Mutating a Minibinder Against a Plant TIR Domain

A tryptophan on a beta strand, with hydrophobic side chains nearby and arginines farther out, is the most distinctive residue of this binding site. The target was a TIR domain-containing protein from Myrtoideae, possibly just one domain of it, and the binder was an 83-residue helical minibinder. All structures and outcomes described here were predicted by a model, not measured in experiments.

Target sequence: MSSSSSSSSSSSEEKWPFDVFINFRGEDVRSGFVADLHRCLSRGGINAYIDSEDLRRGDEISPALMKAIEESRIAVLVFSEDYASSRWCLDELVKVMECRRLKGQRVLPVFYKVEPGEIRGLRRRYGDTLARHEENLGQDPERVDKWRQALIGAANLSGWHYIDAQSQ

Starting binder: MKSKFSQLFEKAYKKMKNGEKLTEKDQLVLIEVIAILLKELIEELDDDIDFEEAAELMQSNPEAFYKKYGPKIEEAGKKKAKQ

Computed backbone of the complex, before any changes:
Amino acid sequence: MSSSSSSSSSSSEEKWPFDVFINFRGEDVRSGFVADLHRCLSRGGINAYIDSEDLRRGDEISPALMKAIEESRIAVLVFSEDYASSRWCLDELVKVMECRRLKGQRVLPVFYKVEPGEIRGLRRRYGDTLARHEENLGQDPERVDKWRQALIGAANLSGWHYIDAQSQ
Amino acid sequence: MKSKFSQLFEKAYKKMKNGEKLTEKDQLVLIEVIAILLKELIEELDDDIDFEEAAELMQSNPEAFYKKYGPKIEEAGKKKAKQ
């Protein structure tokens, strides 16, 4: 029933279009790194879209989320320890990397307590989690292959290594 | 460059490179460098900015990155605050 033709009820704190889209796993980083980054950006007048897991239902990217990804000027990918456990994060990642390939969208990976080599090589937790997804999804190997390709592609981009305690 | 922020950043960055535990203040200072990169690109303060080159500089030499980009952002922010 949001049918009002003049429903310029663009609401509250959301200013469309967004400058930055932030892709992240909420359980790992929402209350810490991402909240702090968002706060820093807001102080500078930068409008960032932060997706809420609580509002997502089903496996498909909503039209609003799709628009946020496609129209943002920069996509920030926050790779955390359990990032790959979220199929929503992985689906968003695939869309972000598609936008980079097709439209030249700017993408900045943040390797938050995770070495890029673990992602690039699909080792340890990232590899194990993808294998688990493959088992759980049954006969949808194309979807998992897209996730794999997107992870490798993103790990090869220049980005920020946050808290590199595992030393390279 | 000897600003207070620059001194805090150098301390936090050394701790991160050495694998030392970071305080919340250390983490905020490091996050600000990421925010500087994003602000520079979004505000289009200089049409010559190459995203890939800026991201690479931030990754390989954050101190040089801050020296190159930090003052422009700080200057713009101060002008807005005076308005």

At the start, the binder's second helix lay across the target's F33, L37, L41, I74 and W160, while its third ran from R100 to H161 of the target. Mutations are always in the binder. Each trial was built on and compared with the incumbent, the best design so far.

Trial 1. Within the binder, the L38T and F51Y changes greatly decreased predicted affinity for the target. L38 had packed against the target's L41 and I74, and F51 against its I74, R106, V107 and L108. The mutant had no reliable pose from which to read new contacts. Both mutations brought a hydroxyl into a largely nonpolar patch, which may have been costly, since a buried hydroxyl needs a hydrogen-bond partner.

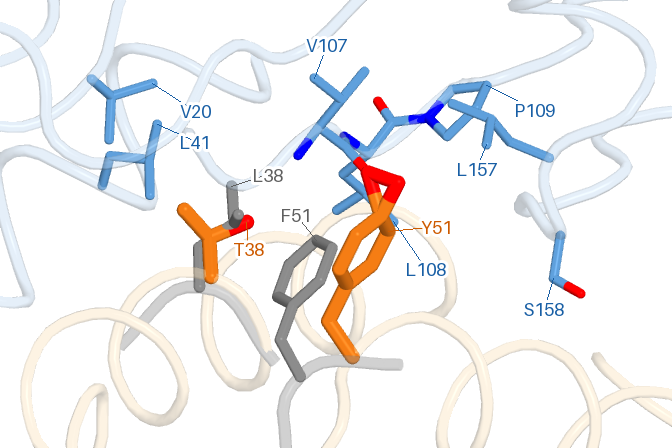
Binder mutations L38T and F51Y near the target's L41, V107 and L108, with old side chains in gray, new ones in orange and target residues in blue. Throughout, dashed lines are the polar contacts of just the one model drawn; the discussion ignores those that don't recur across predictions.

Trial 2. What L38F and I42V did, basically, was reduce predicted binding sharply. The binder's I42 had rested on the target's D19, I46 and I74, with a backbone hydrogen bond to R73. Again the model could not place the mutant with confidence. Both substitutions were hydrophobic, so shape was the likelier problem: a ring may have crowded position 38, or valine may have underfilled position 42.

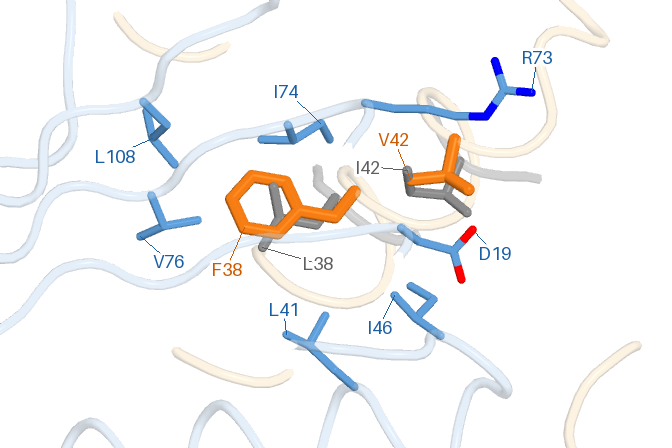
Binder mutations L38F and I42V with the target's D19, L41, I46 and I74.

Trial 3. With L22M and L41F, affinity was expected to stay put. The binder's loop residue L22 had only grazed the target's I163, and methionine made no lasting contact. At binder position 41, phenylalanine kept leucine's packing on the target's I74 and also reached R106. There was apparently room for a ring, but with no net gain the starting design remained the incumbent.

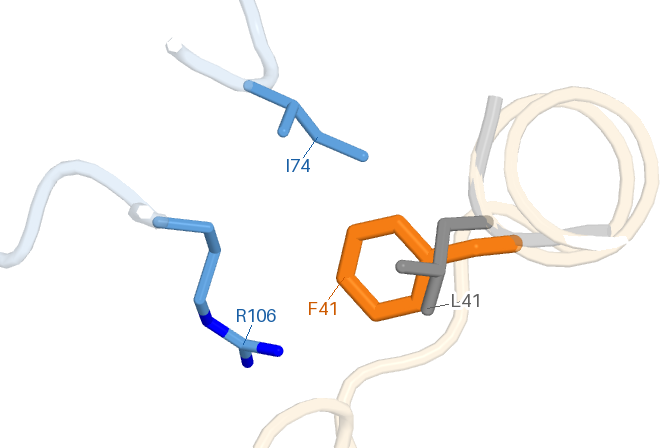
Binder mutation L41F with the target's I74 and R106.

Trial 4. The model's output for L28Q and E52R was impaired binding. The binder's L28 had packed on the target's D36, which glutamine hardly reached. E52 had formed a salt bridge with the target's R100, whereas arginine packed on S158 and set a positive charge beside R100. The binder's M16 also lost the target's Y162. Trading attraction for repulsion was a plausible cause, though the weaker packing could have contributed.

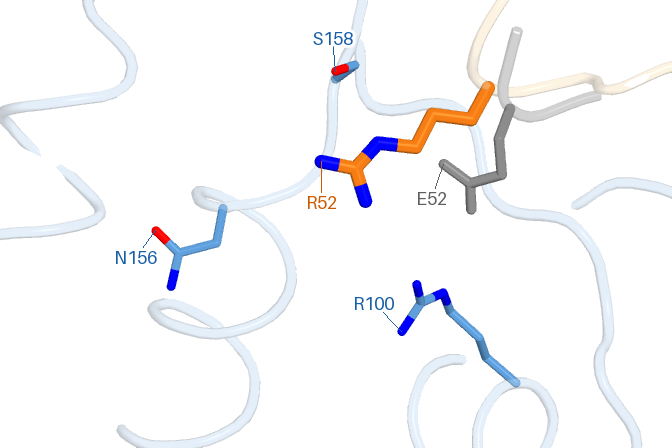
Binder mutation E52R with the target's R100, N156 and S158.

Trial 5. Here I34F and E52D raised predicted binding by a large margin. The binder's I34 had packed on the target's F33 and W160. Phenylalanine gave up F33, kept W160 and reached L37, L108 and V110, suggesting that the ring filled a hydrophobic pocket more completely. The shorter D52 only brushed the target's R100. Elsewhere, the binder's L45 settled on the target's R73 and R106, and its D46 formed a salt bridge with R73, while its I42 lost the hydrogen bond to R73 and its F51 left the target's L108. The ring offered the more obvious explanation, but neither mutation was tested alone. Both were carried forward in the new incumbent.

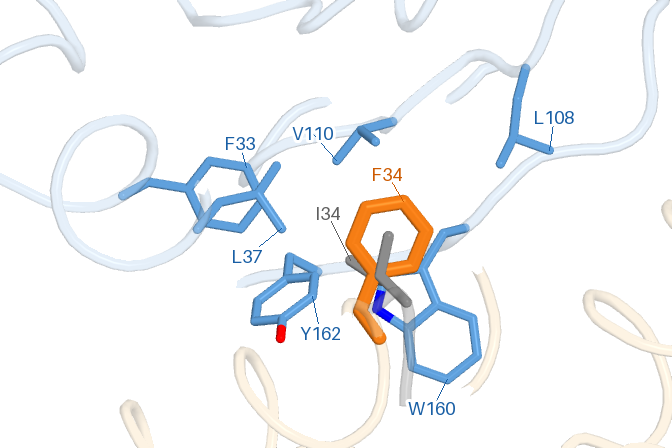
Binder mutation I34F among the target's F33, L37, L108, V110 and W160.

Trial 6. The A35P and L41F changes strongly decreased the binder's computed affinity. Proline touched the target's C40 and L41 just as alanine had, while the binder's F41 scarcely met the target's I74. The binder's L30, L37 and Q59 lost the target's Y162, W160 and S158, respectively. L41F had been tolerated in trial 3, albeit in an earlier design, so suspicion fell on proline, which lacks the backbone NH needed within a helix.

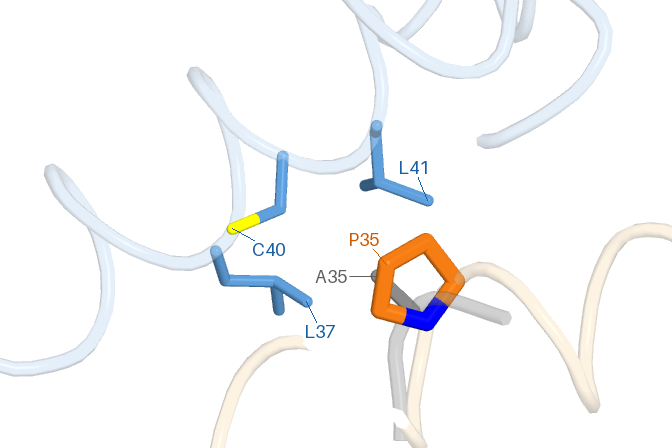
Binder mutation A35P with the target's L37, C40 and L41.

Trial 7. What G19E and F51L did was cut modelled binding severely. Binder position 19, in a loop, grazed the target's A165 before and after. F51 had spanned the target's I74, R106 and V107, but leucine packed on L108 instead. The binder's L45 lost the target's R106, its M58 lost L108, and its D46 lost the salt bridge to R73. Together with trial 1, this suggested that position 51 suited a broad, wholly nonpolar ring, although losing a flexible loop glycine may also have mattered.

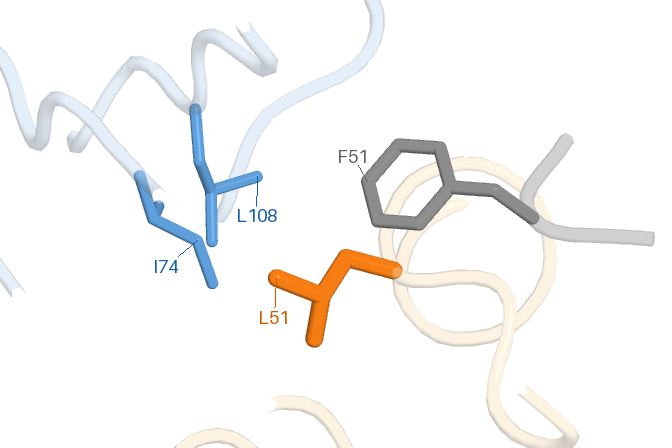
Binder mutation F51L near the target's I74 and L108, with the old binder laid onto the new pose.

Trial 8. In the event of L38I and K39F, affinity was predicted to fall steeply. Isoleucine kept the target's L41 but exchanged I74 for L108. The binder's K39 had packed on the target's G44 and I46 and hydrogen-bonded to the G44 backbone, whereas phenylalanine retained only I46. The pose shifted, and the binder's L45 and D46 lost their hold on the target's R73 and R106. Threonine, phenylalanine and now isoleucine at position 38 had all appeared in much poorer designs, hinting that leucine's particular shape mattered.

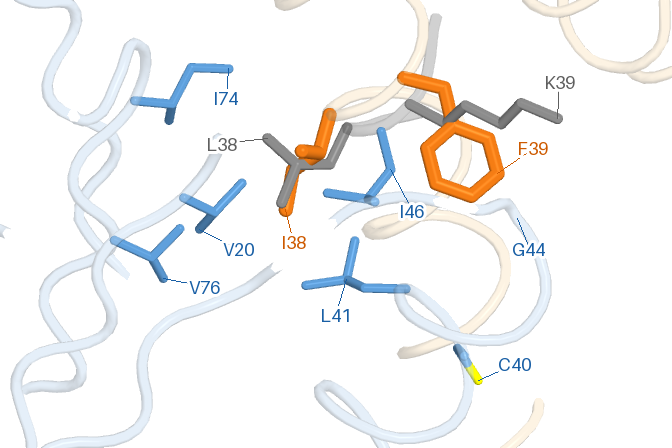
Binder mutations L38I and K39F with the target's L41, G44, I46 and I74.

Trial 9. For L41V and E56T, the model returned greatly impaired binding. The binder's L41 had packed on the target's I74, but valine only skimmed I74 and R106. E56 had hydrogen-bonded to the target's S158, and threonine found no steady partner. Both replacements were probably too short. The binder's F34 gained the target's V76, but its D46 lost the R73 salt bridge and its K80 came near the like-charged R43 of the target.

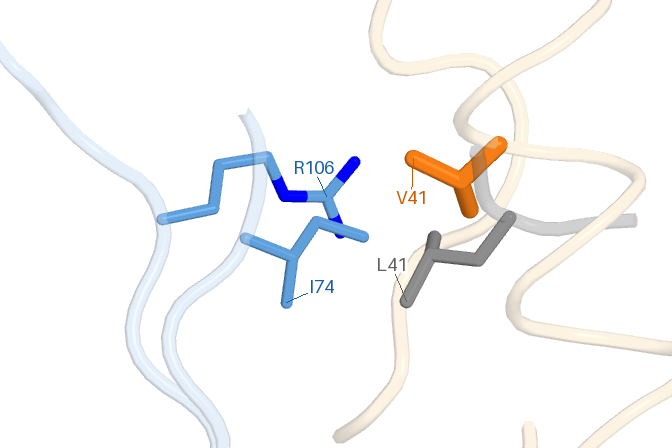
Binder mutation L41V with the target's I74 and R106.

Trial 10. Here L28Q and D46I lowered predicted binding. As in trial 4, glutamine loosened the contact with the target's D36. Isoleucine could not replace aspartate's salt bridge to the target's R73 and made only glancing contact with R106. The binder's I42 regained its hydrogen bond to R73, but its L45 lost the target's R106. Either the missing charge pair or the thinner packing could have explained the decline.

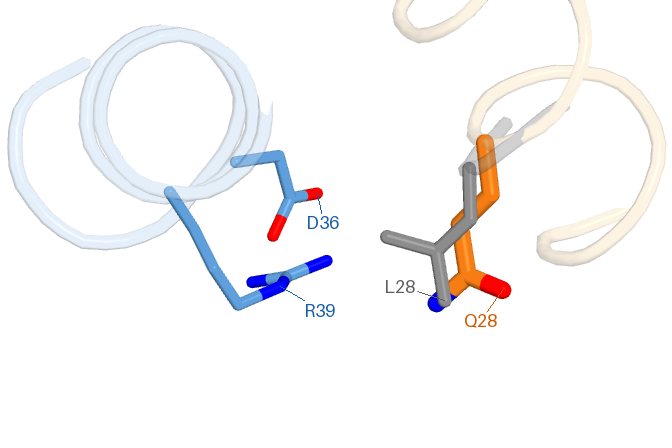
Binder mutation L28Q with the target's D36 and R39.

Trial 11. Within the binder, the K17F and D52A changes decreased expected affinity. Binder position 17 had no steady target contact with either residue. D52 had lightly touched the target's R100, while alanine grazed S158 instead. Salt bridges from the binder's E32 and D46 to the target's R43 and R73 disappeared, though its G19 gained a backbone hydrogen bond with the target's A165. Taken with trial 4, the result suggested that a negative charge near R100 was useful even when contact was slight.

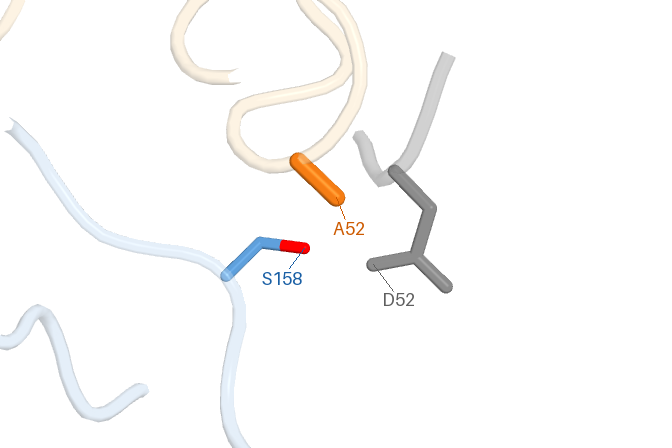
Binder mutation D52A near the target's S158, with the old binder laid onto the new pose.

Trial 12. What M16Q and K39E did, basically, was boost predicted binding. The binder's M16 had packed on the target's Y162 and I163, and glutamine kept only I163. Glutamate preserved lysine's packing on the target's G44 and I46 but not its hydrogen bond, and the binder's M58 lost the target's W160. These contacts did not explain the gain. An acid may simply have suited a surface bearing the target's R43 and R73. This design, with both mutations, became the incumbent.

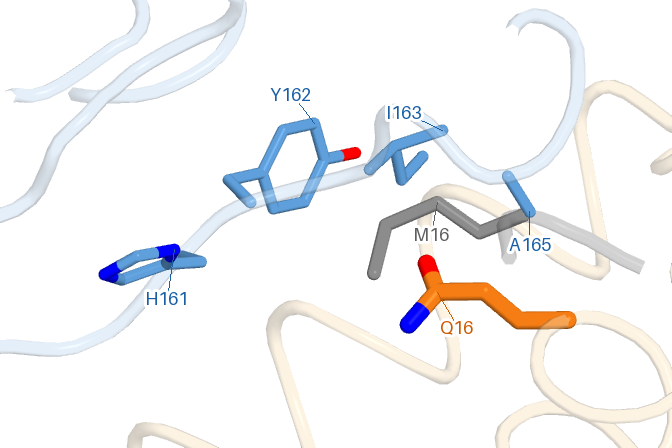
Binder mutation M16Q with the target's H161, Y162, I163 and A165.

Trial 13. With Q16M and Q59E, affinity was expected to drop sharply. The restored methionine packed on the target's H161 rather than I163. The binder's Q59 had lain against the target's G159 and H161, but glutamate hardly touched H161. The binder's Q27, V33 and F51 lost the target's Y162, W160 and V107, respectively. Glutamate matches glutamine in size but is charged and lacks the amide NH2, so it may have been a poor neighbor for this strand.

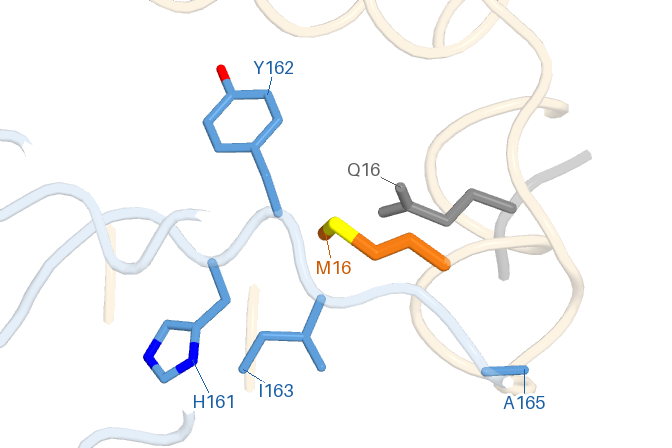
Binder mutation Q16M with the target's H161, Y162, I163 and A165.

Trial 14. The model's output for L28F and L41D was severely impaired binding. The binder's leucines had packed on the target's D36 and I74, respectively, and no trustworthy pose emerged without them. Aspartate probably put a charge where nonpolar bulk was needed, consistent with phenylalanine being tolerated at binder position 41 in trial 3 and the small valine faring poorly in trial 9. The ring at position 28 could not be judged separately.

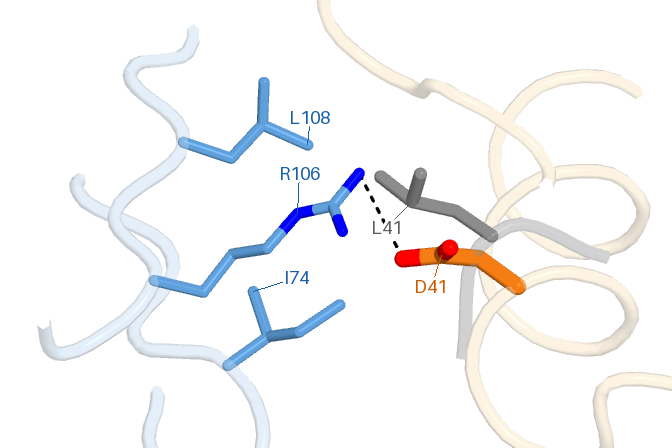
Binder mutation L41D with the target's I74, R106 and L108.

Trial 15. Here E39K and Q59E lowered computed binding greatly. Lysine packed on the target's G44 and I46 just as glutamate had, while the binder's E59 lost steady contact altogether. The binder's V33 left the target's W160, and its L45 left I74 and R106. The recurrence of Q59E in a much poorer design pointed toward it, but each time it had come with a reversal of one mutation from trial 12, so the blame could not be divided.

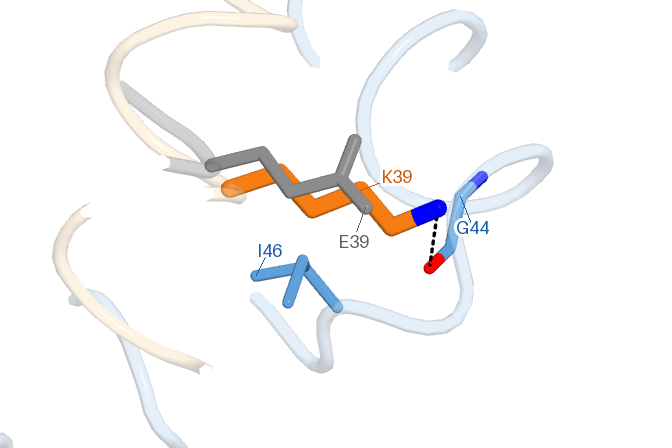
Binder mutation E39K with the target's G44 and I46.

Trial 16. The Q16M and A35P changes drastically decreased the binder's predicted affinity. Q16 had touched the target's I163, and A35 its C40 and L41, but the mutant's placement was too uncertain to assign contacts. Methionine had been compatible with a defined pose in earlier designs, so proline disturbing the second helix was the likelier cause, as in trial 6.

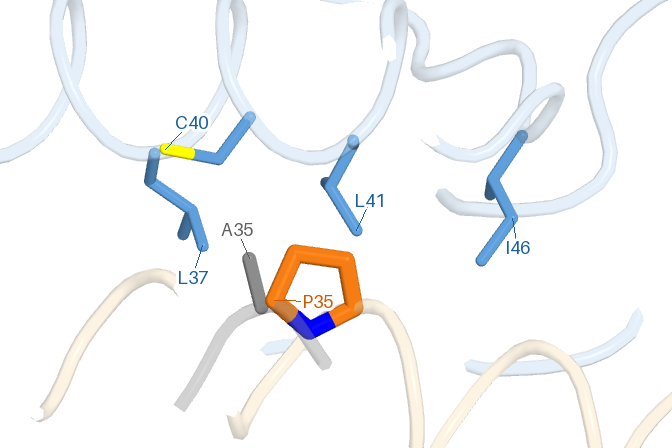
Binder mutation A35P with the target's L37, C40, L41 and I46.

The best design overall came from trial 12 and carried M16Q, I34F, K39E and E52D. It was predicted to bind far better than the start, with a confidently modelled interface in which the binder's D52 did form a salt bridge with the target's R100.

Final binder: MKSKFSQLFEKAYKKQKNGEKLTEKDQLVLIEVFAILLEELIEELDDDIDFDEAAELMQSNPEAFYKKYGPKIEEAGKKKAKQ

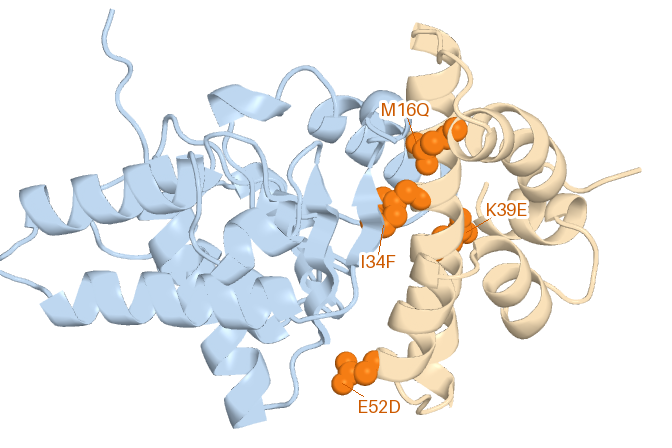
The final complex, with the target in pale blue, the binder in pale orange and side chains that differ from the start as orange spheres.

For this target, the predictions favored a well-fitted hydrophobic core, although every preference was inferred from paired mutations. They favored phenylalanine at binder position 34, against the target's L37, L108, V110 and W160, and at position 51, against its I74, R106 and V107. Along the binder's second helix, they favored leucine at 28 and 38, alanine at 35, a large nonpolar residue at 41 and isoleucine at 42, with L45 packing beside the target's R73 and R106.

Around that core, the predictions favored acids at binder positions 46 and 52, facing the target's R73 and R100, and glutamate at 56, reaching its S158. Glutamine at binder positions 16 and 59 and glutamate at 39 completed the preferred set. They disfavored proline within the second helix, polar or undersized side chains in the core, a positive charge beside the target's R100 and, less certainly, an acid at binder position 59.